# Notebook: a three-helix minibinder on a leucine, tyrosine and lysine surface

The target is a serine acetyltransferase from Bacillota, an enzyme of the family that acetylates serine on the route to cysteine. The site poses a mixed chemical problem. Its helices present leucines and tyrosines, which call for nonpolar and aromatic partners, but lysines are scattered among them, and these call for acids. A binder has to cover the greasy parts without burying a charge there, and meet the lysines without giving up packing. All structures and outcomes here are computed; nothing has been measured.

Target sequence: MIDSKEKLKEYLKRDAAASGRSSVKASFCGDEIWKFQLSLRKLEYFTNKKGIAKKLSVLHKLYYNYKYHKYSLKLSFSIPINVIDKGFSIAHYGTIVISKYAKIGENFRIHEGVTIGATNGNTDAAVIGNNVFVASGAKIIGAVSIADDVAVGANAVVTKSIENAGTTWGGIPAKQISDKNSHANLNKVLFE

Starting binder, 63 residues: MDDDFSDFSSFKRMIEEEAAELAENSDGPEEREKIRAAAEAMLRLMASDGDDDEDEAIFEAFS

Predicted starting complex, target first:
Amino acid sequence: MIDSKEKLKEYLKRDAAASGRSSVKASFCGDEIWKFQLSLRKLEYFTNKKGIAKKLSVLHKLYYNYKYHKYSLKLSFSIPINVIDKGFSIAHYGTIVISKYAKIGENFRIHEGVTIGATNGNTDAAVIGNNVFVASGAKIIGAVSIADDVAVGANAVVTKSIENAGTTWGGIPAKQISDKNSHANLNKVLFE
Amino acid sequence: MDDDFSDFSSFKRMIEEEAAELAENSDGPEEREKIRAAAEAMLRLMASDGDDDEDEAIFEAFS
Repeated sequence: MIDSKEKLKEYLKRDAAASGRSSVKASFCGDEIWKFQLSLRKLEYFTNKKGIAKKLSVLHKLYYNYKYHKYSLKLSFSIPINVIDKGFSIAHYGTIVISKYAKIGENFRIHEGVTIGATNGNTDAAVIGNNVFVASGAKIIGAVSIADDVAVGANAVVTKSIENAGTTWGGIPAKQISDKNSHANLNKVLFE
Repeated sequence: MDDDFSDFSSFKRMIEEEAAELAENSDGPEEREKIRAAAEAMLRLMASDGDDDEDEAIFEAFS
């Protein structure tokens, strides 16, 4: 949870590294996915910070909420604050839906077309470990656990927990299709 | 109509209203000016798309 400037800098540095960026600065033109990520993390900071600065942070929250909302709509993202740990990277614009009840670990990488959803009337959603990769169009539904270093293949439908760390899962419903971990699908700098 | 909550105008109105309320309840003229200046910068930068250096100044306001 980002509740200090130090944590914000740490998250942005890790997100940048995960995204293959040498800098946390957005390009002047384009770069909408990174501008979304900057607004997401800054909104987390101003939402979570406490004390006397909380009173004045209302203006910052409105400003960064506007930027977050603008880029969310532009990119077709429904990605909540305070769900995803540091090292988050997004491969493409296009519809992404993540439940606010999910808990997602470090170095999470996702493609477009992905849904991480709760079941109807349930406030529980996926608990996803570290270094997980979710390919284009995959669906992760319900209160499932996903172990560290798992790769979820394109268009896979995960409805049961994945307990075996460092494996690849695919199909409908998802089944293990190899013993390969997720790391080939993540930025190598995260493992050096 | 400019009542769409995804609309730029709706967010500008919310910032203007909140800035006015904060200024009314401030601890004096120095705090009021900081609030006014920050809100003015925010409103200006909402009209621009992606000036990262000015966005950094917004982030640092009230530090």

The binder has three helices. Helix 1 runs along the target's L59, L62 and Y66, helix 2 lies against L59, H60 and Y63, and helix 3 reaches K42, F46 and Y64. Each round edits the incumbent, the best design so far.

## Helix 1 and the leucine-rich face

Round 1 makes three edits on the helical faces: F to M at position 11, E to V at position 18 and L to M at position 45. Predicted binding after these edits is weaker, so the incumbent stays. F11, on helix 1, packs on the target's N65 and Y66; M11 keeps Y66 and trades N65 for H69. E18 packs on V58 and L59, while V18 shifts to L59 and L62. On helix 2, residue 45 holds Y63 either way. Contacts are exchanged more than lost, so they don't explain the drop, and no single edit can be blamed.

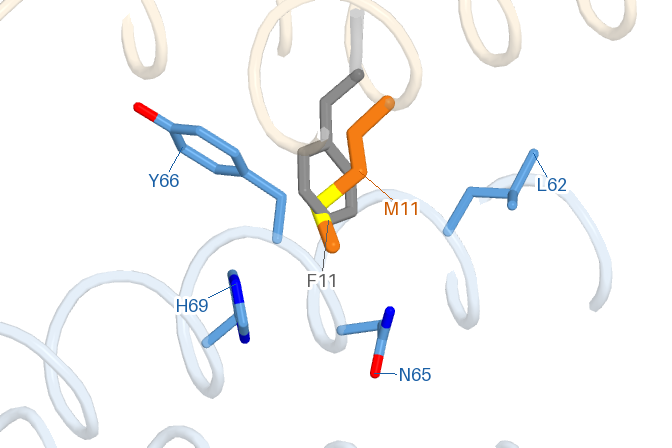
F to M at position 11, with the old side chain gray, the new one orange and the target's L62, N65, Y66 and H69 blue. Dashes in these pictures mark polar contacts in a single prediction; some don't hold up in repeat predictions, and the text doesn't count them.

Round 2 edits both outer helices: I to T at position 15, F to S at position 59 and F to E at position 62. With all three in place, the target is predicted to be engaged far worse than by the incumbent, which is kept. I15 packs on the target's L62. F59, on helix 3, covers L8, K42, Y45, F46 and Y64, and F62 packs on L56 and H60. The model no longer places the edited binder reliably, so none of the new side chains has a contact to report. A likely reason is the loss of nonpolar surface at three places at once.

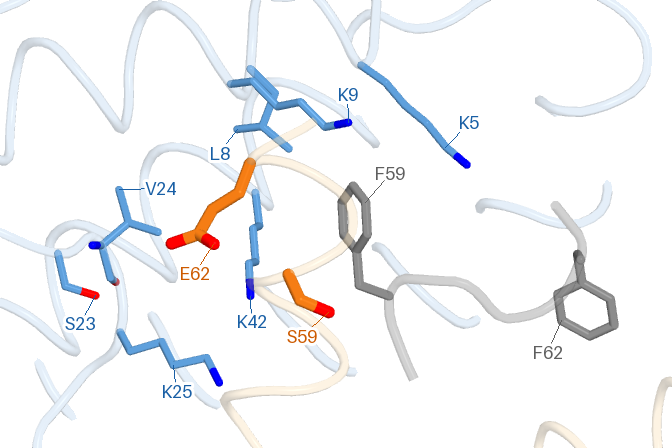
F to S at position 59 and F to E at position 62, laid onto the earlier design's pose, near the target's K5, L8 and K42.

Round 3 combines F to Q at position 5, E to M at position 18 and M to L at position 46. Once these are in the sequence, affinity is expected to be much lower, and the incumbent stands. F5, in the loop before helix 1, only grazes the target's H69, and Q5 has no steady contact. M18 keeps E18's packing on V58 and L59 and adds L62. On helix 2, L46 keeps Y63 and Y66 and adds K67. The listed contacts grow overall, so they leave this large loss unexplained.

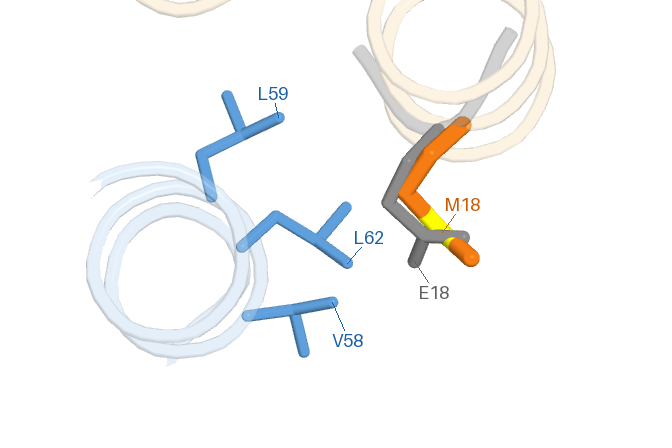
E to M at position 18, beside the target's V58, L59 and L62.

## Helix 2, the loop after it, and helix 3

Round 4 carries M to L at position 42, L to V at position 45 and D to G at position 49. With this set, predicted binding weakens, and the incumbent is retained. L42 keeps M42's packing on the target's L59 and Y63 but drops H60. V45 still packs on Y63. The loop residue D49 forms salt bridges with K70 and K74 and a hydrogen bond to Y71; G49 has only a faint touch on K70. Losing an acid beside lysines may contribute, though the edits aren't separated.

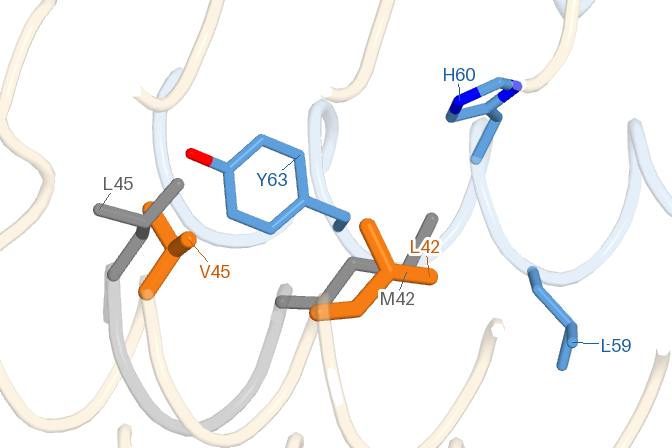
M to L at position 42 and L to V at position 45, facing the target's L59, H60 and Y63.

Round 5 brings F to T at position 5, M to A at position 42 and D to N at position 55. Computed scoring places this version about level with the incumbent, which carries on. T5 has no steady contact, and A42 retains only a slight touch on the target's Y63. D55, on helix 3, has salt bridges with K42 and K67, hydrogen bonds to Y63 and Y64, and packing on Y64; N55 has nothing steady. The whole pose shifts, however. F59 now packs on H60 and Y63, and E56 hydrogen-bonds to Y64. These gains may offset the losses.

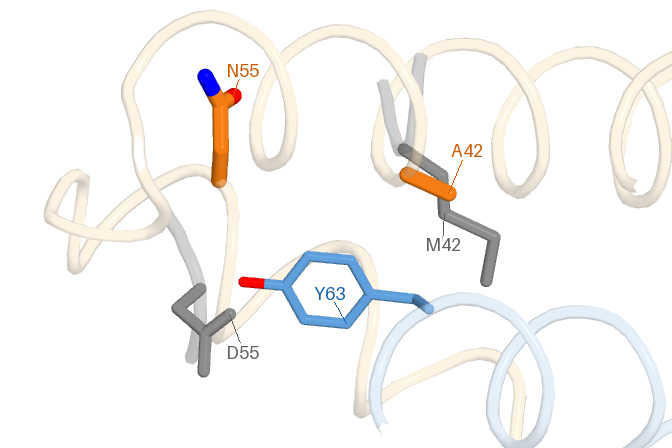
D to N at position 55 and M to A at position 42, with the old binder laid onto the new pose, around the target's Y63.

Round 6 stays on helix 3: F to Y at position 59, A to V at position 61 and F to W at position 62. Predicted binding after the three edits is weaker; the incumbent remains. Y59 still packs on the target's L8, Y45 and F46 and gains K5, but loses K42 and Y64. W62 keeps both of F62's partners, L56 and H60. A61's backbone hydrogen bond to H60 disappears with V61, and I58 loses Y63. The bulkier residue at 61 may disturb the backbone there, but this round can't isolate it.

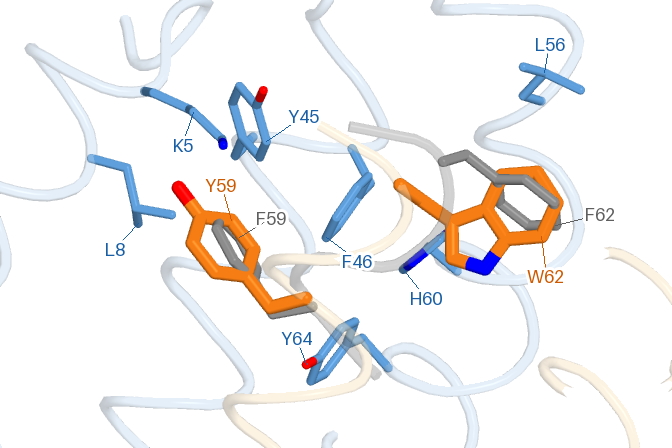
F to Y at position 59 and F to W at position 62, among the target's Y45, F46, L56 and H60.

## The ends of helices 1 and 3

Round 7 is a single edit, S to A at position 6, near the start of helix 1. With A6 in place, the target is predicted to be engaged about as well as by the incumbent, which is not replaced. Both S6 and A6 pack on the target's H69. The two side chains are similarly small, and the serine's hydroxyl has no recorded hydrogen bond to lose, which fits the flat result.

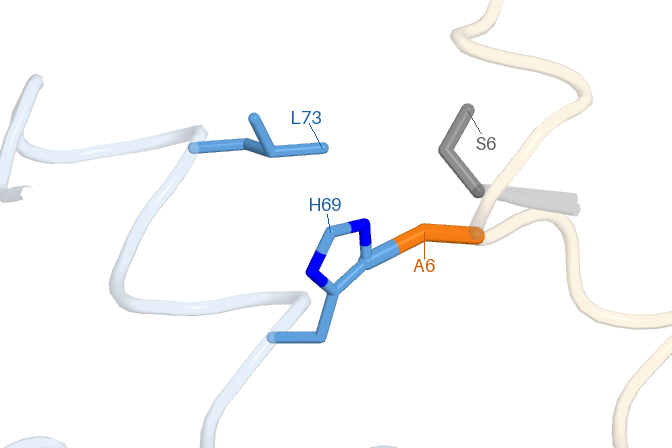
S to A at position 6, beside the target's H69 and L73.

Round 8 takes the other end of the binder: E to W at position 60, A to Q at position 61 and S to Y at position 63. Once this trio is in the sequence, affinity is expected to be lower, so the incumbent holds. E60 has a salt bridge with the target's K5, which W60 replaces with packing. S63's hydrogen bond to K5 gives way to Y63 packing on F46. Q61 lacks A61's backbone hydrogen bond to H60. K42 changes partner, from D55 to E56. Giving up the acid opposite K5 is a plausible cost, but only one of several.

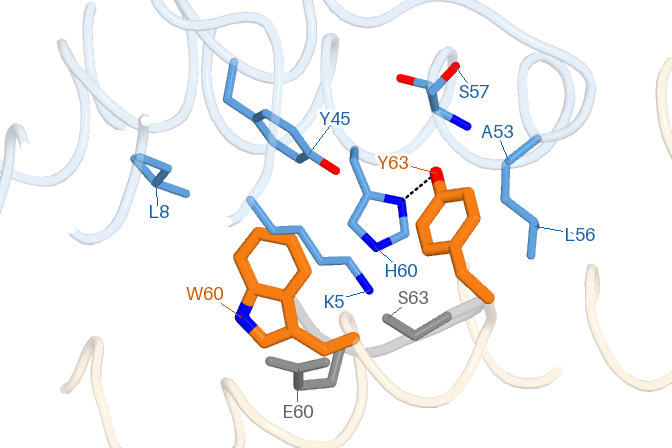
S to Y at position 63 and E to W at position 60, near the target's K5, Y45 and L56.

## The middle of helix 1

Round 9 tests A to F at position 19 alone. With F19, predicted binding weakens greatly, and the incumbent is kept. A19 packs on the target's L59, in the middle of the helix 1 contact. F19, though much larger, barely touches that leucine. L45 gains a backbone hydrogen bond to K67, which evidently doesn't compensate in the prediction. The likely reading is size: the space beside L59 suits a small residue and has no room for a phenyl ring.

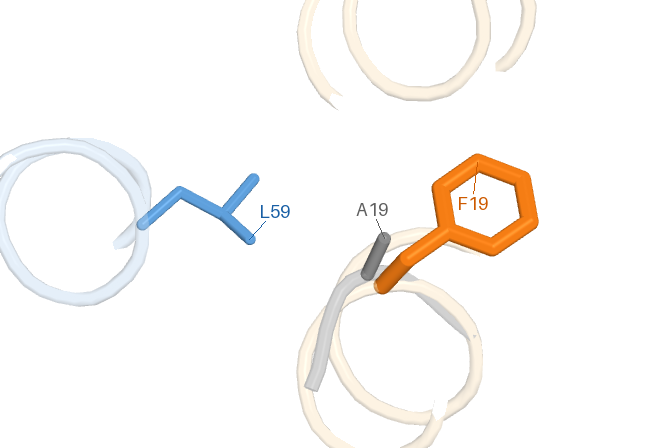
A to F at position 19, beside the target's L59.

## Helix 3 and the V24 to A26 loop

Round 10 joins F to G at position 5, D to Y at position 52 and D to E at position 55. Computed scoring places the result above the incumbent, and all three edits are carried forward. G5 gives up the faint touch on the target's H69. At the start of helix 3, D52 barely reaches K25, A26 and L38, whereas Y52 packs on all three and on V24. E55 keeps the salt bridge with K67, the hydrogen bond to Y63 and the packing on Y64, while E56 takes over K42. The aromatic ring's larger nonpolar surface probably helps, though the edits arrive together.

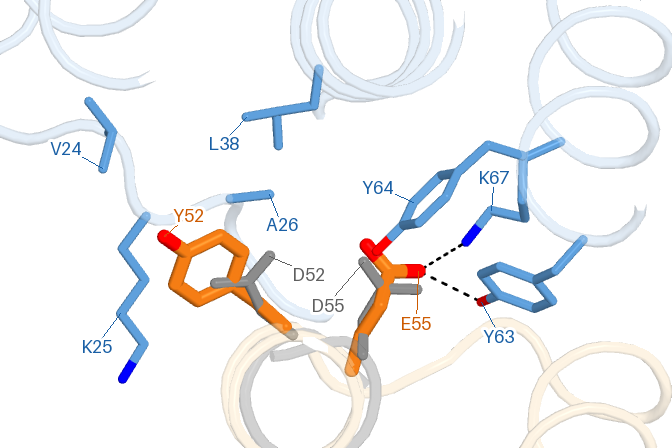
D to E at position 55 and D to Y at position 52, near the target's V24, K25, L38, Y63 and K67.

## Helix 2 and the loop at K35 and Y71

Round 11 edits the new incumbent with F to T at position 11, A to L at position 38 and G to M at position 50. Predicted binding after these edits is stronger, and this version becomes the incumbent. T11 keeps the target's Y66 but loses N65 and H69. On helix 2, A38 hardly touches L56; L38 packs on L56, L59 and H60. In the loop, G50 has no steady contact, while M50 packs on K35, L38 and Y71, with a backbone hydrogen bond to Y71. The added nonpolar surface at 38 and 50 may outweigh what position 11 gives up.

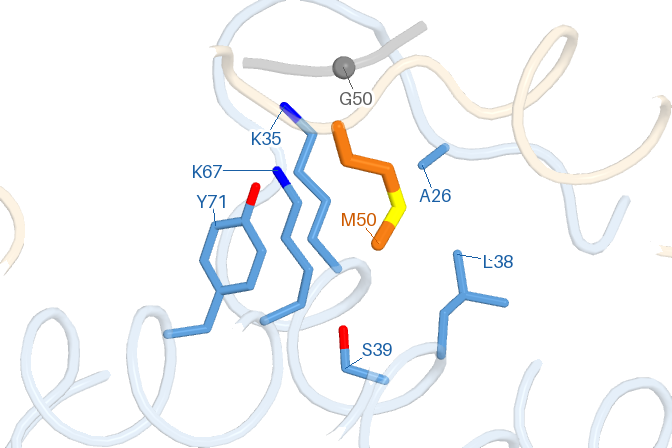
G to M at position 50, among the target's K35, L38 and Y71.

Round 12 changes one residue, M to Y at position 42, on helix 2. With Y42 in place, the target is predicted to be engaged better than by the incumbent, so the edit is kept. Y42 retains all of M42's packing, on the target's L59, H60 and Y63, and adds a hydrogen bond to H60. Small contacts disappear elsewhere, Y52 with A26 and F62 with L56. Tyrosine suits a mixed patch like this one because it offers both a ring and a polar group.

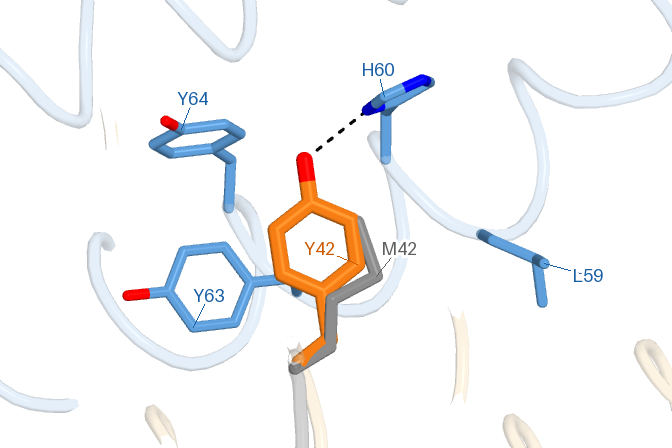
M to Y at position 42, facing the target's L59, H60 and Y63.

## The acids facing K42 and K35

Round 13 is E to Q at position 56, on helix 3. Once Q56 is in the sequence, affinity is expected to be about unchanged, and the incumbent stays. E56 has a salt bridge with the target's K42; Q56, which is neutral, only brushes it. Y52 regains packing on A26. The prediction seems to give that one charge pair little weight.

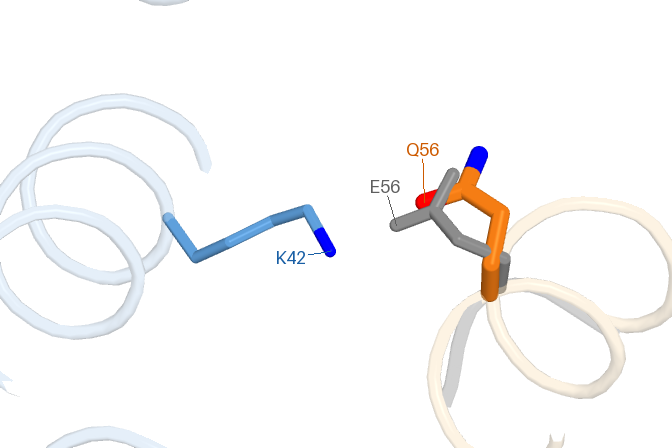
E to Q at position 56, beside the target's K42.

Round 14 returns to the loop with D to G at position 49, this time alone. With G49, predicted binding holds roughly steady, and the incumbent is not displaced. D49 has a salt bridge with the target's K35 and a hydrogen bond to Y71, but also sits near the like charge of E32. G49 has no steady contact. M50 leaves K35 and packs on Y63, Y66 and K67, while L45 and S48 lose backbone hydrogen bonds to K67. Relief from E32 may balance part of the loss.

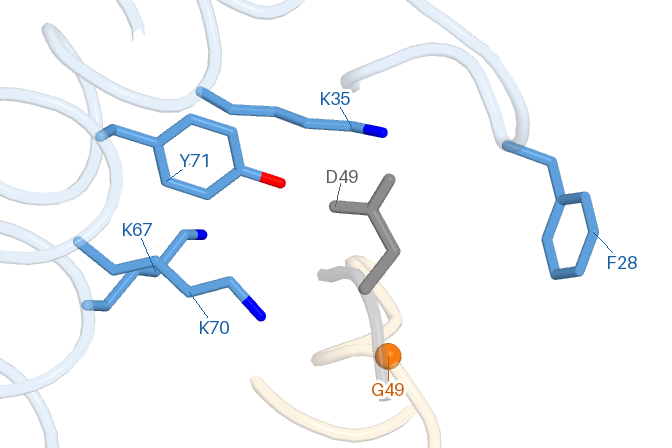
D to G at position 49, near the target's K35, K67, K70 and Y71.

Round 15 pairs two helix 3 edits with one on helix 2: R to Q at position 32, Y to E at position 52 and E to D at position 55. Computed scoring places this version below the incumbent, which stands. Residue 32 has no steady target contact before or after. Y52 packs on the target's V24, K25 and L38; E52 packs on A26 and K35 and forms a salt bridge with K67. D55 keeps E55's contacts with Y63 and Y64 and adds a salt bridge with K67. New charge pairs don't rescue the score, perhaps because the ring's nonpolar contacts are gone.

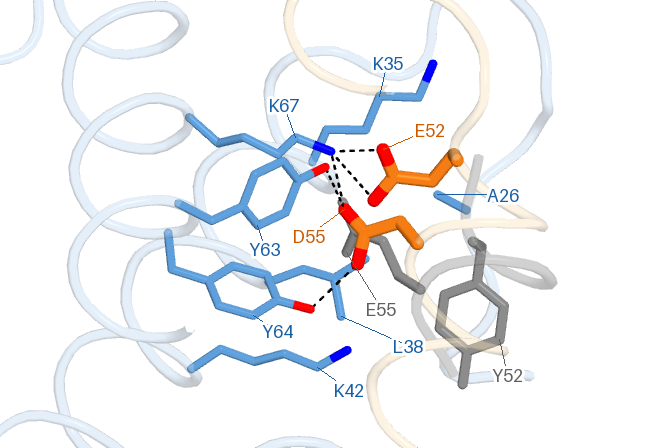
E to D at position 55 and Y to E at position 52, near the target's K35, L38, Y63 and K67.

The best design is therefore the one from round 12, predicted to bind far better than the start. It carries G5, T11, L38, Y42, M50, Y52 and E55.

Final binder: MDDDGSDFSSTKRMIEEEAAELAENSDGPEEREKIRALAEAYLRLMASDMDYDEEEAIFEAFS

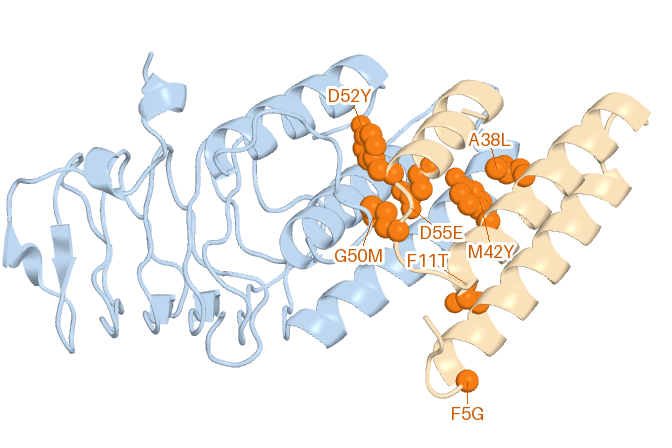
The whole final complex, with the target pale blue, the binder pale orange and the side chains that differ from the start as orange spheres.

## What this target wants from a binder

The predictions favor a mostly nonpolar interface with acids placed at its lysines. The clearest lessons come from single edits. Position 42, facing the target's L59, H60 and Y63, favors tyrosine over methionine. Position 19, against L59, should stay small, since phenylalanine is heavily penalized. Alanine serves as well as serine at position 6.

Other lessons are less certain because edits came together. Tyrosine at 52 appears in a gain, and its replacement by glutamate in a loss, so an aromatic there looks favorable against V24, K25 and L38. Leucine at 38 and methionine at 50 look useful for covering L56, L59, L38 and Y71. Phenylalanine at 59 and 62 is the safer choice: every set that replaces them scores worse, most severely with serine and glutamate. Alanine at 61 and glutamate at 18 are also best left alone, as both alternatives tried at each fall in losing sets.

Acids deserve a more measured view. Glutamate at 55 meets Y63 and Y64 in the best design, and E60 can pair with K5 in the starting one. Yet single edits that remove the acid at 49 or 56 cost little in the later designs, so a salt bridge on this surface is not valuable by default. What to avoid is trading well-packed nonpolar side chains for charge, or forcing bulk into the small space beside L59.